Designing a minibinder against Treponema dihydrofolate reductase

The target is dihydrofolate reductase from Treponema sp.

Target sequence: MNISILVAYDKNRVIGSDGKIPWSLTSERTRFKQVCHNKHIIMGRKSFEEIGRALPYCTIVIVSKTMKNAPEGCVLADSIEKAIEYCVKAEENTAGTNTTNNTSADKEILIAGGEEIYRQTLPYAKTIYATEIDASFPGDRHFPKLTGKWTKSVEANCEENNIKYTYVTYRRK

Starting binder sequence: GLSPEERFMKEAIAEAKELIEKVKTATPEEKKEYRKKLNRLRWIFIMYIDEVGEKAALEAIERLN

Predicted complex (target, then binder):
Amino acid sequence: MNISILVAYDKNRVIGSDGKIPWSLTSERTRFKQVCHNKHIIMGRKSFEEIGRALPYCTIVIVSKTMKNAPEGCVLADSIEKAIEYCVKAEENTAGTNTTNNTSADKEILIAGGEEIYRQTLPYAKTIYATEIDASFPGDRHFPKLTGKWTKSVEANCEENNIKYTYVTYRRK
Amino acid sequence: GLSPEERFMKEAIAEAKELIEKVKTATPEEKKEYRKKLNRLRWIFIMYIDEVGEKAALEAIERLN
């Protein structure tokens, strides 16, 4: 079981400002769908509010101590530890069924923000799927600086609306 | 029948069409809530770009913004 982070940040590691994402990149949304397909996705309540509902291709686990009821089709956990525990148990339960898609690459839990969720999960993460945006935006939420040793792989160089960005994968050594 | 993804998209498109009409006569408070829902649907349609029907709904939402 691997914990992987999915994140986009600018040159100053900004991920958000006043609960909004400061850039608008359409390819980022299609990439989100591709990366999250058939995965468990852990996110904070404010990050979930950007989507607002369950998605048919993944399982969303919302971390919140104040939300009283899980939205239809979603899972609610009151801590990151309990969210991870849920995802591990869910994968163990499906391991007893005969599935044709059993590669180790399909056995990862994705972390999709916000700042506090990234901060708590980064020590456990093996892989980071990052979109590094070559611009600077004002913002009050940041992706933490990496600690430890990581290899960096550039997957693609892109441009949309005069904003250059790079898809990179970091893997912990 | 419809696959879960086809049902999801059909329902999302129908909701967007309904909200676009409701915005036309909404109070400022109602408009704020409807625009929030439309923005969420906008991101869903971008996720499914190139699927049948969602481009028209996306364009309609963009015209409201």

All structures and effects on binding described here are a computer model's estimates, and none has been measured.

Q: The first trial makes R40->Q in the binder's second helix. How does it compare with the starting design?

A: It is predicted to improve binding, and it becomes the baseline. The model could not place the starting binder reliably, but Q40 now hydrogen bonds to the backbone of target E49 and rests against target I51 and G52. A neutral amide probably suits this spot better than a long, charged arginine, especially with the target's positive R53 nearby.

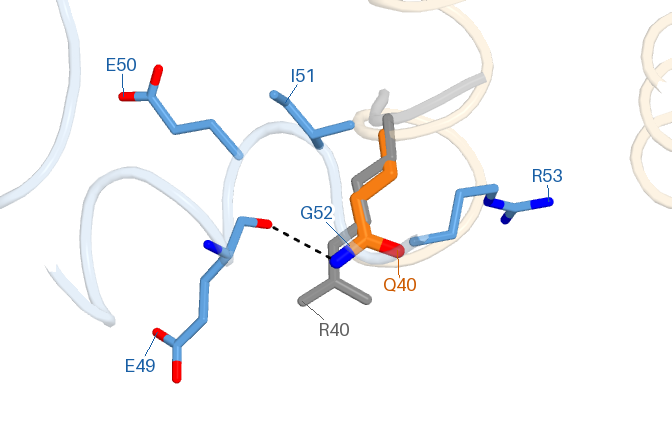
R40->Q is shown near target E49 to R53, with the old side chain in gray, the new one in orange and target residues in blue. Throughout, dashed lines are the polar contacts of just the one model drawn; some don't hold up in repeat predictions, and the text doesn't count them.

Q: What does E5->D, in the first helix, do?

A: The variant scores below the baseline and is dropped. E5 lay against target P56, and with D5 the binder's position becomes uncertain. Aspartate keeps the charge but is a carbon shorter, so it may offer the proline ring less to lean on.

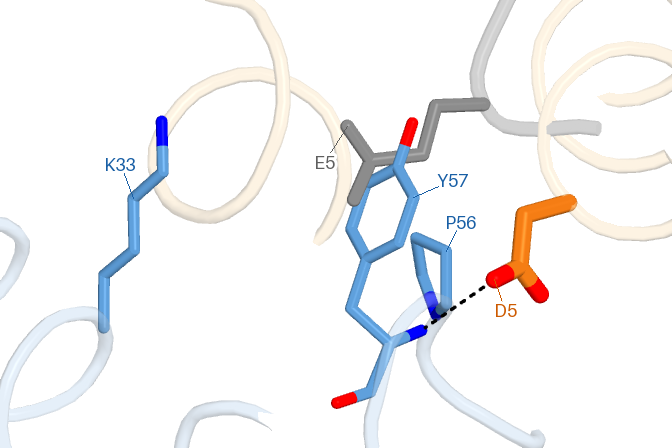
E5->D is shown with target K33, P56 and Y57.

Q: How does the combination E5->D/M47->L/I49->G fare?

A: It comes out far ahead in the prediction, and all three mutations enter the baseline. D5 only grazes target K33, P56 and Y57. In the second helix, L47 keeps methionine's contacts with target K33, L55 and Y57 and trades R29 for F32, a good hydrophobic partner for leucine. In the binder's loop, I49 brushed target T30, while G49 has no lasting contact. Binder L41 loses its contact with target R53, and binder E51 its salt bridge to target K33. Since E5->D alone was unfavorable, the gain probably involves position 47, 49 or both.

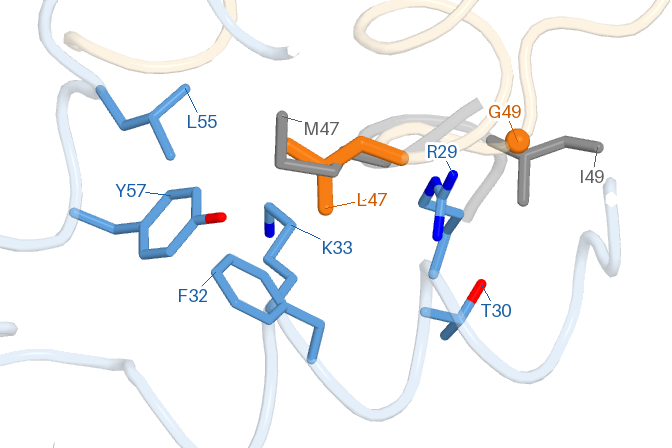
M47->L and I49->G are shown with target R29, T30, F32, K33, L55 and Y57.

Q: What follows from E15->M in the first helix?

A: This design is expected to be a much weaker binder. E15 formed a salt bridge with target R53, which the uncharged methionine only skims. Binder E11 picks up a bridge to R53, but apparently cannot make up for the original pair.

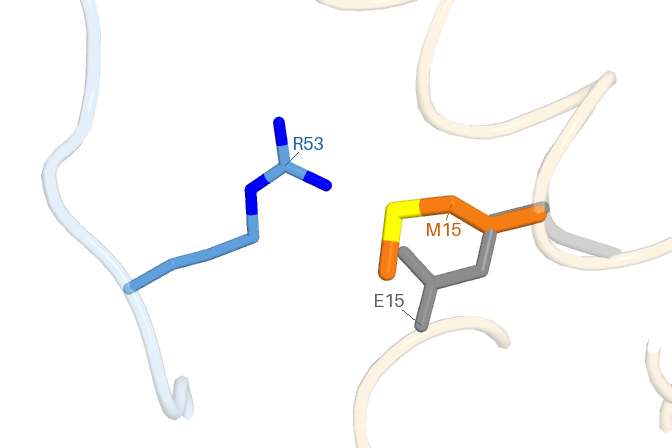
E15->M is shown beside target R53.

Q: Where does F8->M/E15->D/Q40->I leave the design?

A: It falls far behind in the prediction. The binder docks differently: M8 meets target Y124, K126 and R172, D15 lightly touches target Y124, and I40 sits against target E81. Gone are the contacts of F8, in the first helix, with target R53, L55 and P56, along with the E15 salt bridge and the Q40 hydrogen bond. No single mutation can be blamed.

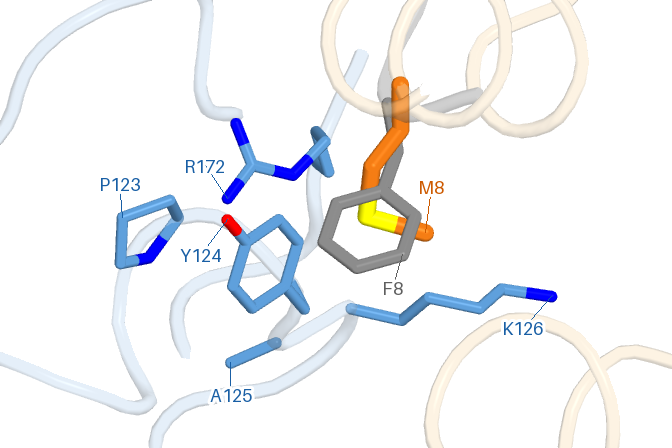
F8->M is shown near target P123, Y124, A125, K126 and R172, with the old binder laid onto the new pose.

Q: What is the effect of Q40->I/R42->S/L47->D, all in the second helix?

A: The variant underperforms badly in silico, again with a different docking. I40 retains contact with target G52, but its side chain cannot hydrogen bond. Position 42 swaps a glancing contact with target S24 for one with R29. D47 leaves the patch around target F32 to form a salt bridge with R53 and touch P56. A charge may be unwelcome where leucine sat, though the trial does not isolate that effect.

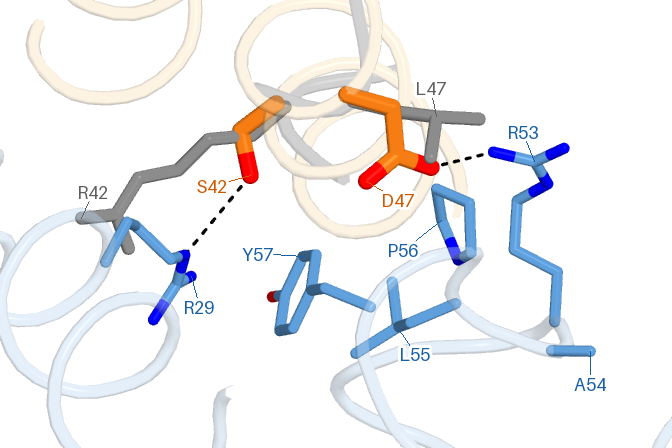
L47->D and R42->S are shown with target R29 and R53 to Y57, with the old binder laid onto the new pose.

Q: How does F8->H/I46->F/L47->Y compare with the baseline?

A: It scores far below it. The binder shifts, and H8 leaves the target's R53 to P56 stretch, just reaching E72. In the second helix, F46 adds target T30 and K33 to isoleucine's R29 contact. Y47 exchanges target Y57 for P56 and gains a backbone hydrogen bond with K33. Binder R7 and K36 form salt bridges with target E72 and E49, respectively. However, binder R42 approaches the like-charged target R29, binder W43 loses target E50, and binder Y48 loses target K33 and Y57. The new contacts seem a poor trade for the original fit.

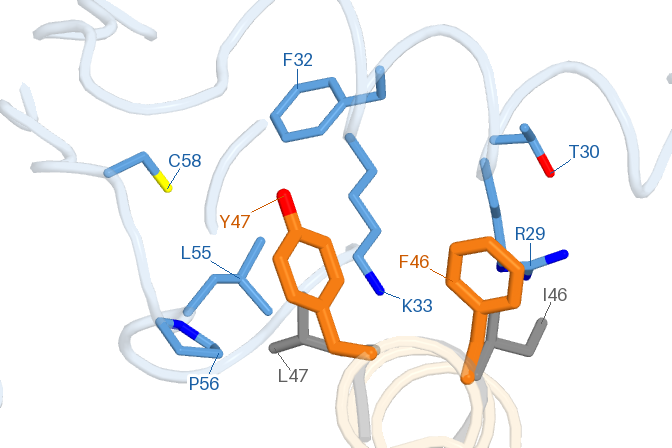
L47->Y and I46->F are shown with target R29, T30, F32, K33, L55, P56 and C58, with the old binder laid onto the new pose.

Q: What happens with Y48->K in the second helix?

A: It is predicted to impair binding severely. Y48 lay against target K33 and Y57, and with lysine the model finds no dependable docking. The likely reason is that a ring can nestle against both side chains, whereas lysine lacks that flat surface and brings positive charge close to K33.

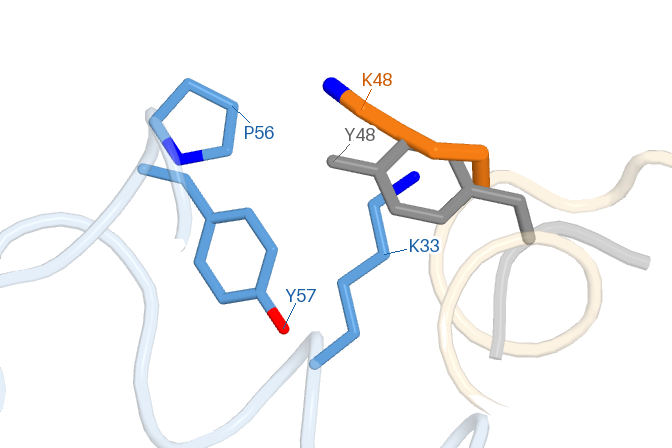
Y48->K is shown with target K33, P56 and Y57.

Q: What does Q40->R do in the present baseline?

A: A much weaker binder is expected. Restoring arginine forfeits the hydrogen bond to target E49 and the contacts with I51 and G52, and the placement becomes uncertain again. The preference for glutamine thus holds after the other accepted mutations.

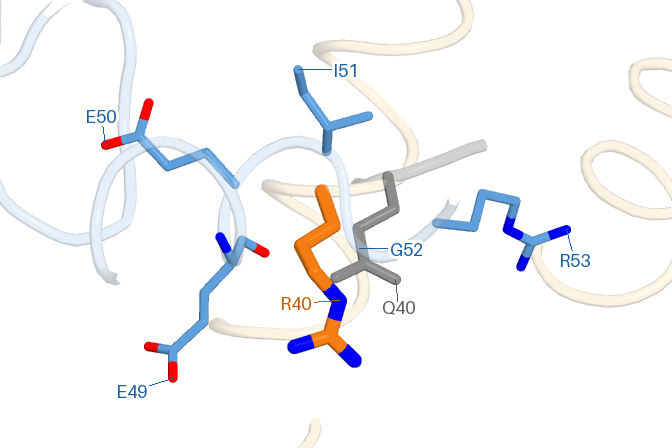
Q40->R is shown with target E49 to R53.

Q: How does F8->L/I46->P/L47->K turn out?

A: It comes out far behind in the prediction. The binder has no reliable placement, so the contacts of F8 with the target loop, I46 with target R29 and L47 with the target's F32 patch can no longer be assigned. Proline tends to break helices, and lysine puts a charge near target K33. Either could contribute, as could losing the ring at position 8.

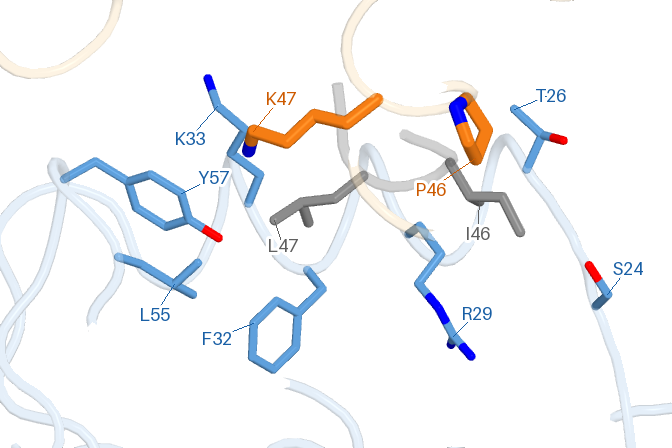
L47->K and I46->P are shown near target S24, T26, R29, F32, K33, L55 and Y57, with the variant laid onto the earlier design's pose.

Q: What comes of E15->F?

A: The design scores far below the baseline. The salt bridge to target R53 disappears, and F15 makes no persistent contact. Aromatic rings can stack on arginine, but here, as with methionine, hydrophobic bulk seems no substitute for a polar partner.

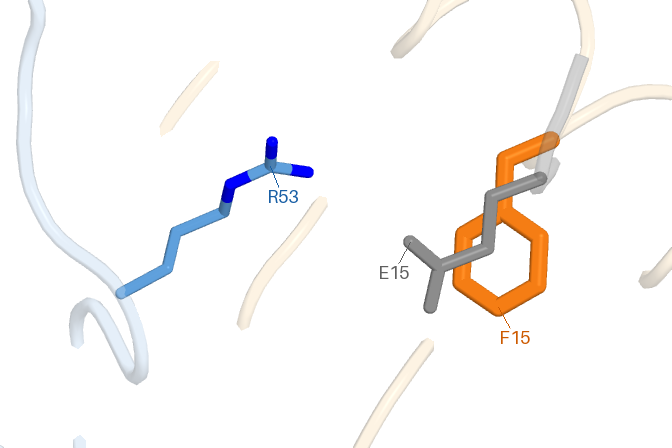
E15->F is shown beside target R53.

Q: How does P4->F, early in the first helix, affect the design?

A: It underperforms by a wide margin in silico. P4 only brushed target P56, while F4 makes fuller contact with it, so the contacts do not explain the loss. Proline may help to start the binder's helix, but that is a guess.

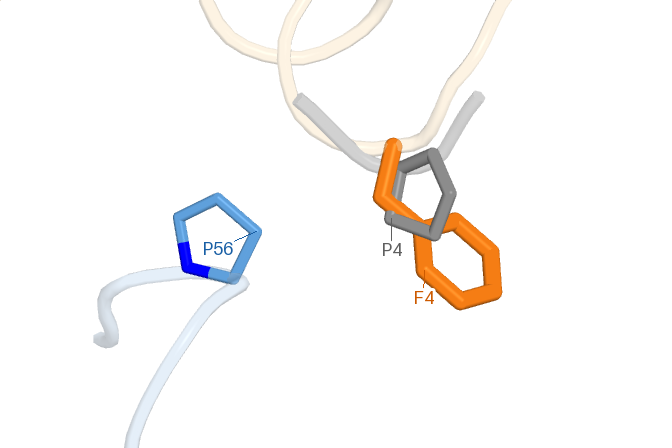
P4->F is shown beside target P56.

Q: What is the result of F8->V/Q40->T/Y48->W?

A: These mutations are predicted to impair binding greatly. The model cannot settle on a docking, leaving the former contacts of F8, Q40 and Y48 unsupported. Valine and threonine are shorter than the residues they replace, and tryptophan is bulkier. Any of them might spoil the fit.

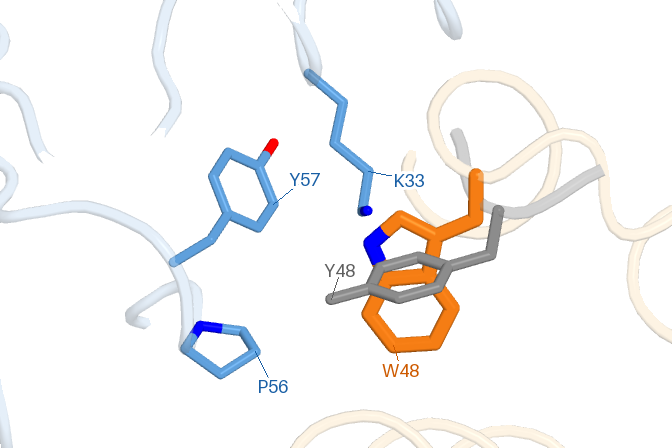
Y48->W is shown near target K33, P56 and Y57, with the variant laid onto the earlier design's pose.

Q: How does L47->F fare?

A: It is expected to be a far weaker binder. F47 still meets target F32, K33 and Y57 but loses L55. That is a modest change for so large a drop, and it may be that a rigid ring fits this space less well than leucine.

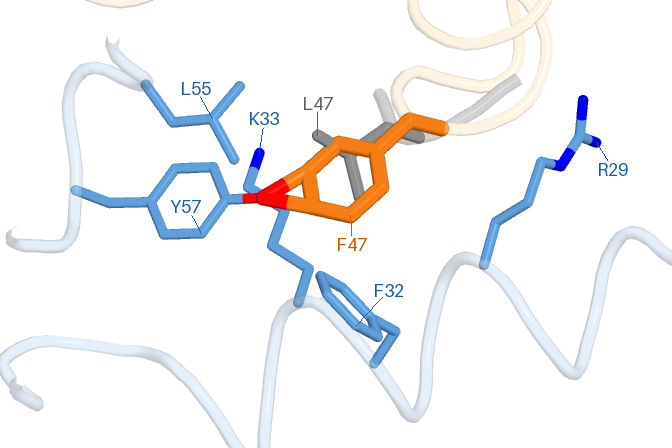
L47->F is shown with target R29, F32, K33, L55 and Y57.

Q: What does F8->L do on its own?

A: The variant comes out behind in the prediction. L8 keeps target R53 and P56 but no longer reaches L55. Binder P4 settles against target P56, while binder L47 loses target K33 and binder Y48 loses target Y57. Phenylalanine's broader face probably spans this loop better and helps seat the second helix.

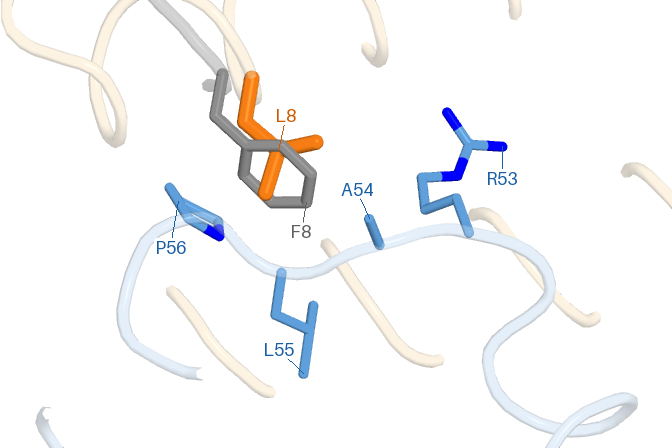
F8->L is shown with target R53, A54, L55 and P56.

Q: What is the outcome of W43->I in the second helix?

A: It outperforms the baseline in silico and is carried forward. W43 pressed against target R29, F32, E50 and I51, whereas I43 only skims R29, E50 and I51. Binder L47 also loses target K33 and L55. These reduced contacts do not account for the gain, though tryptophan may have been too bulky for the site.

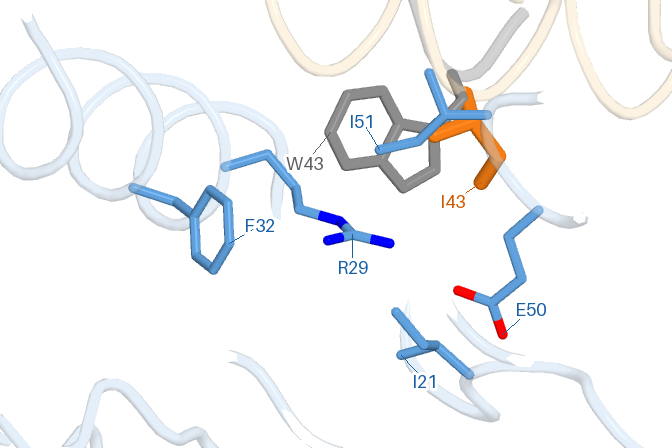
W43->I is shown with target I21, R29, F32, E50 and I51.

Q: How does E15->Q compare with this baseline?

A: It scores below it and is not kept. The salt bridge to target R53 becomes a hydrogen bond, and binder I43 gains firmer contact with target E50. The drop is milder than those seen earlier with methionine or phenylalanine, suggesting that a polar group recovers part of what the negative charge provides.

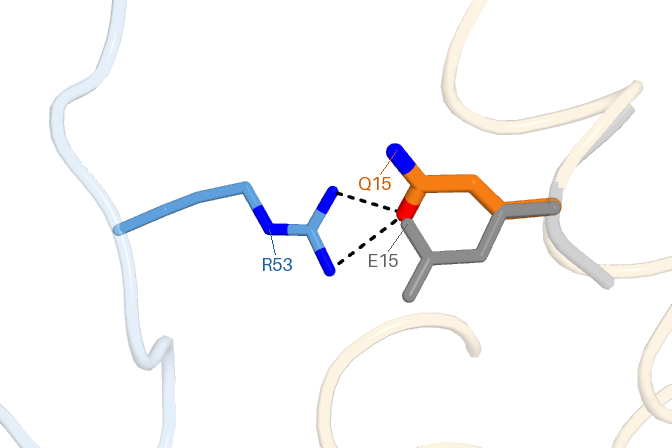
E15->Q is shown beside target R53.

The best design overall carries E5->D/R40->Q/W43->I/M47->L/I49->G. It scores far above the starting design, and its interface is predicted with confidence.

Final binder sequence: GLSPDERFMKEAIAEAKELIEKVKTATPEEKKEYRKKLNQLRIIFILYGDEVGEKAALEAIERLN

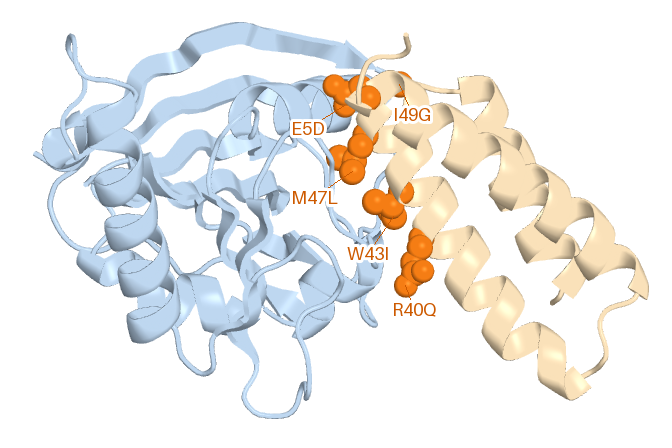
The whole final complex is shown with the target in pale blue, the binder in pale orange and the side chains that differ from the start as orange spheres.

The predictions favor a binder that engages the target's loop from G52 to Y57 and the helical residues on either side. Target R53 is best met by a negative glutamate at binder position 15, with F8 lying across R53, L55 and P56 and binder I44 also resting against R53. Position 40 favors glutamine, which hydrogen bonds to the backbone of target E49 beside I51 and G52. Along the rest of the second helix, the favored design sets I46 against target R29, the aliphatic L47 against target F32 and the ring of Y48 against target K33 and Y57, with isoleucine preferred over tryptophan at 43.

The predictions argue against uncharged residues at 15, especially hydrophobic ones, arginine at 40, lysine at 48, leucine at 8 and phenylalanine at 4 or 47. Charged residues at 47 and proline at 46 also look risky, although they appeared only in combinations. Added bulk or contact is no guarantee of better predicted binding to this target.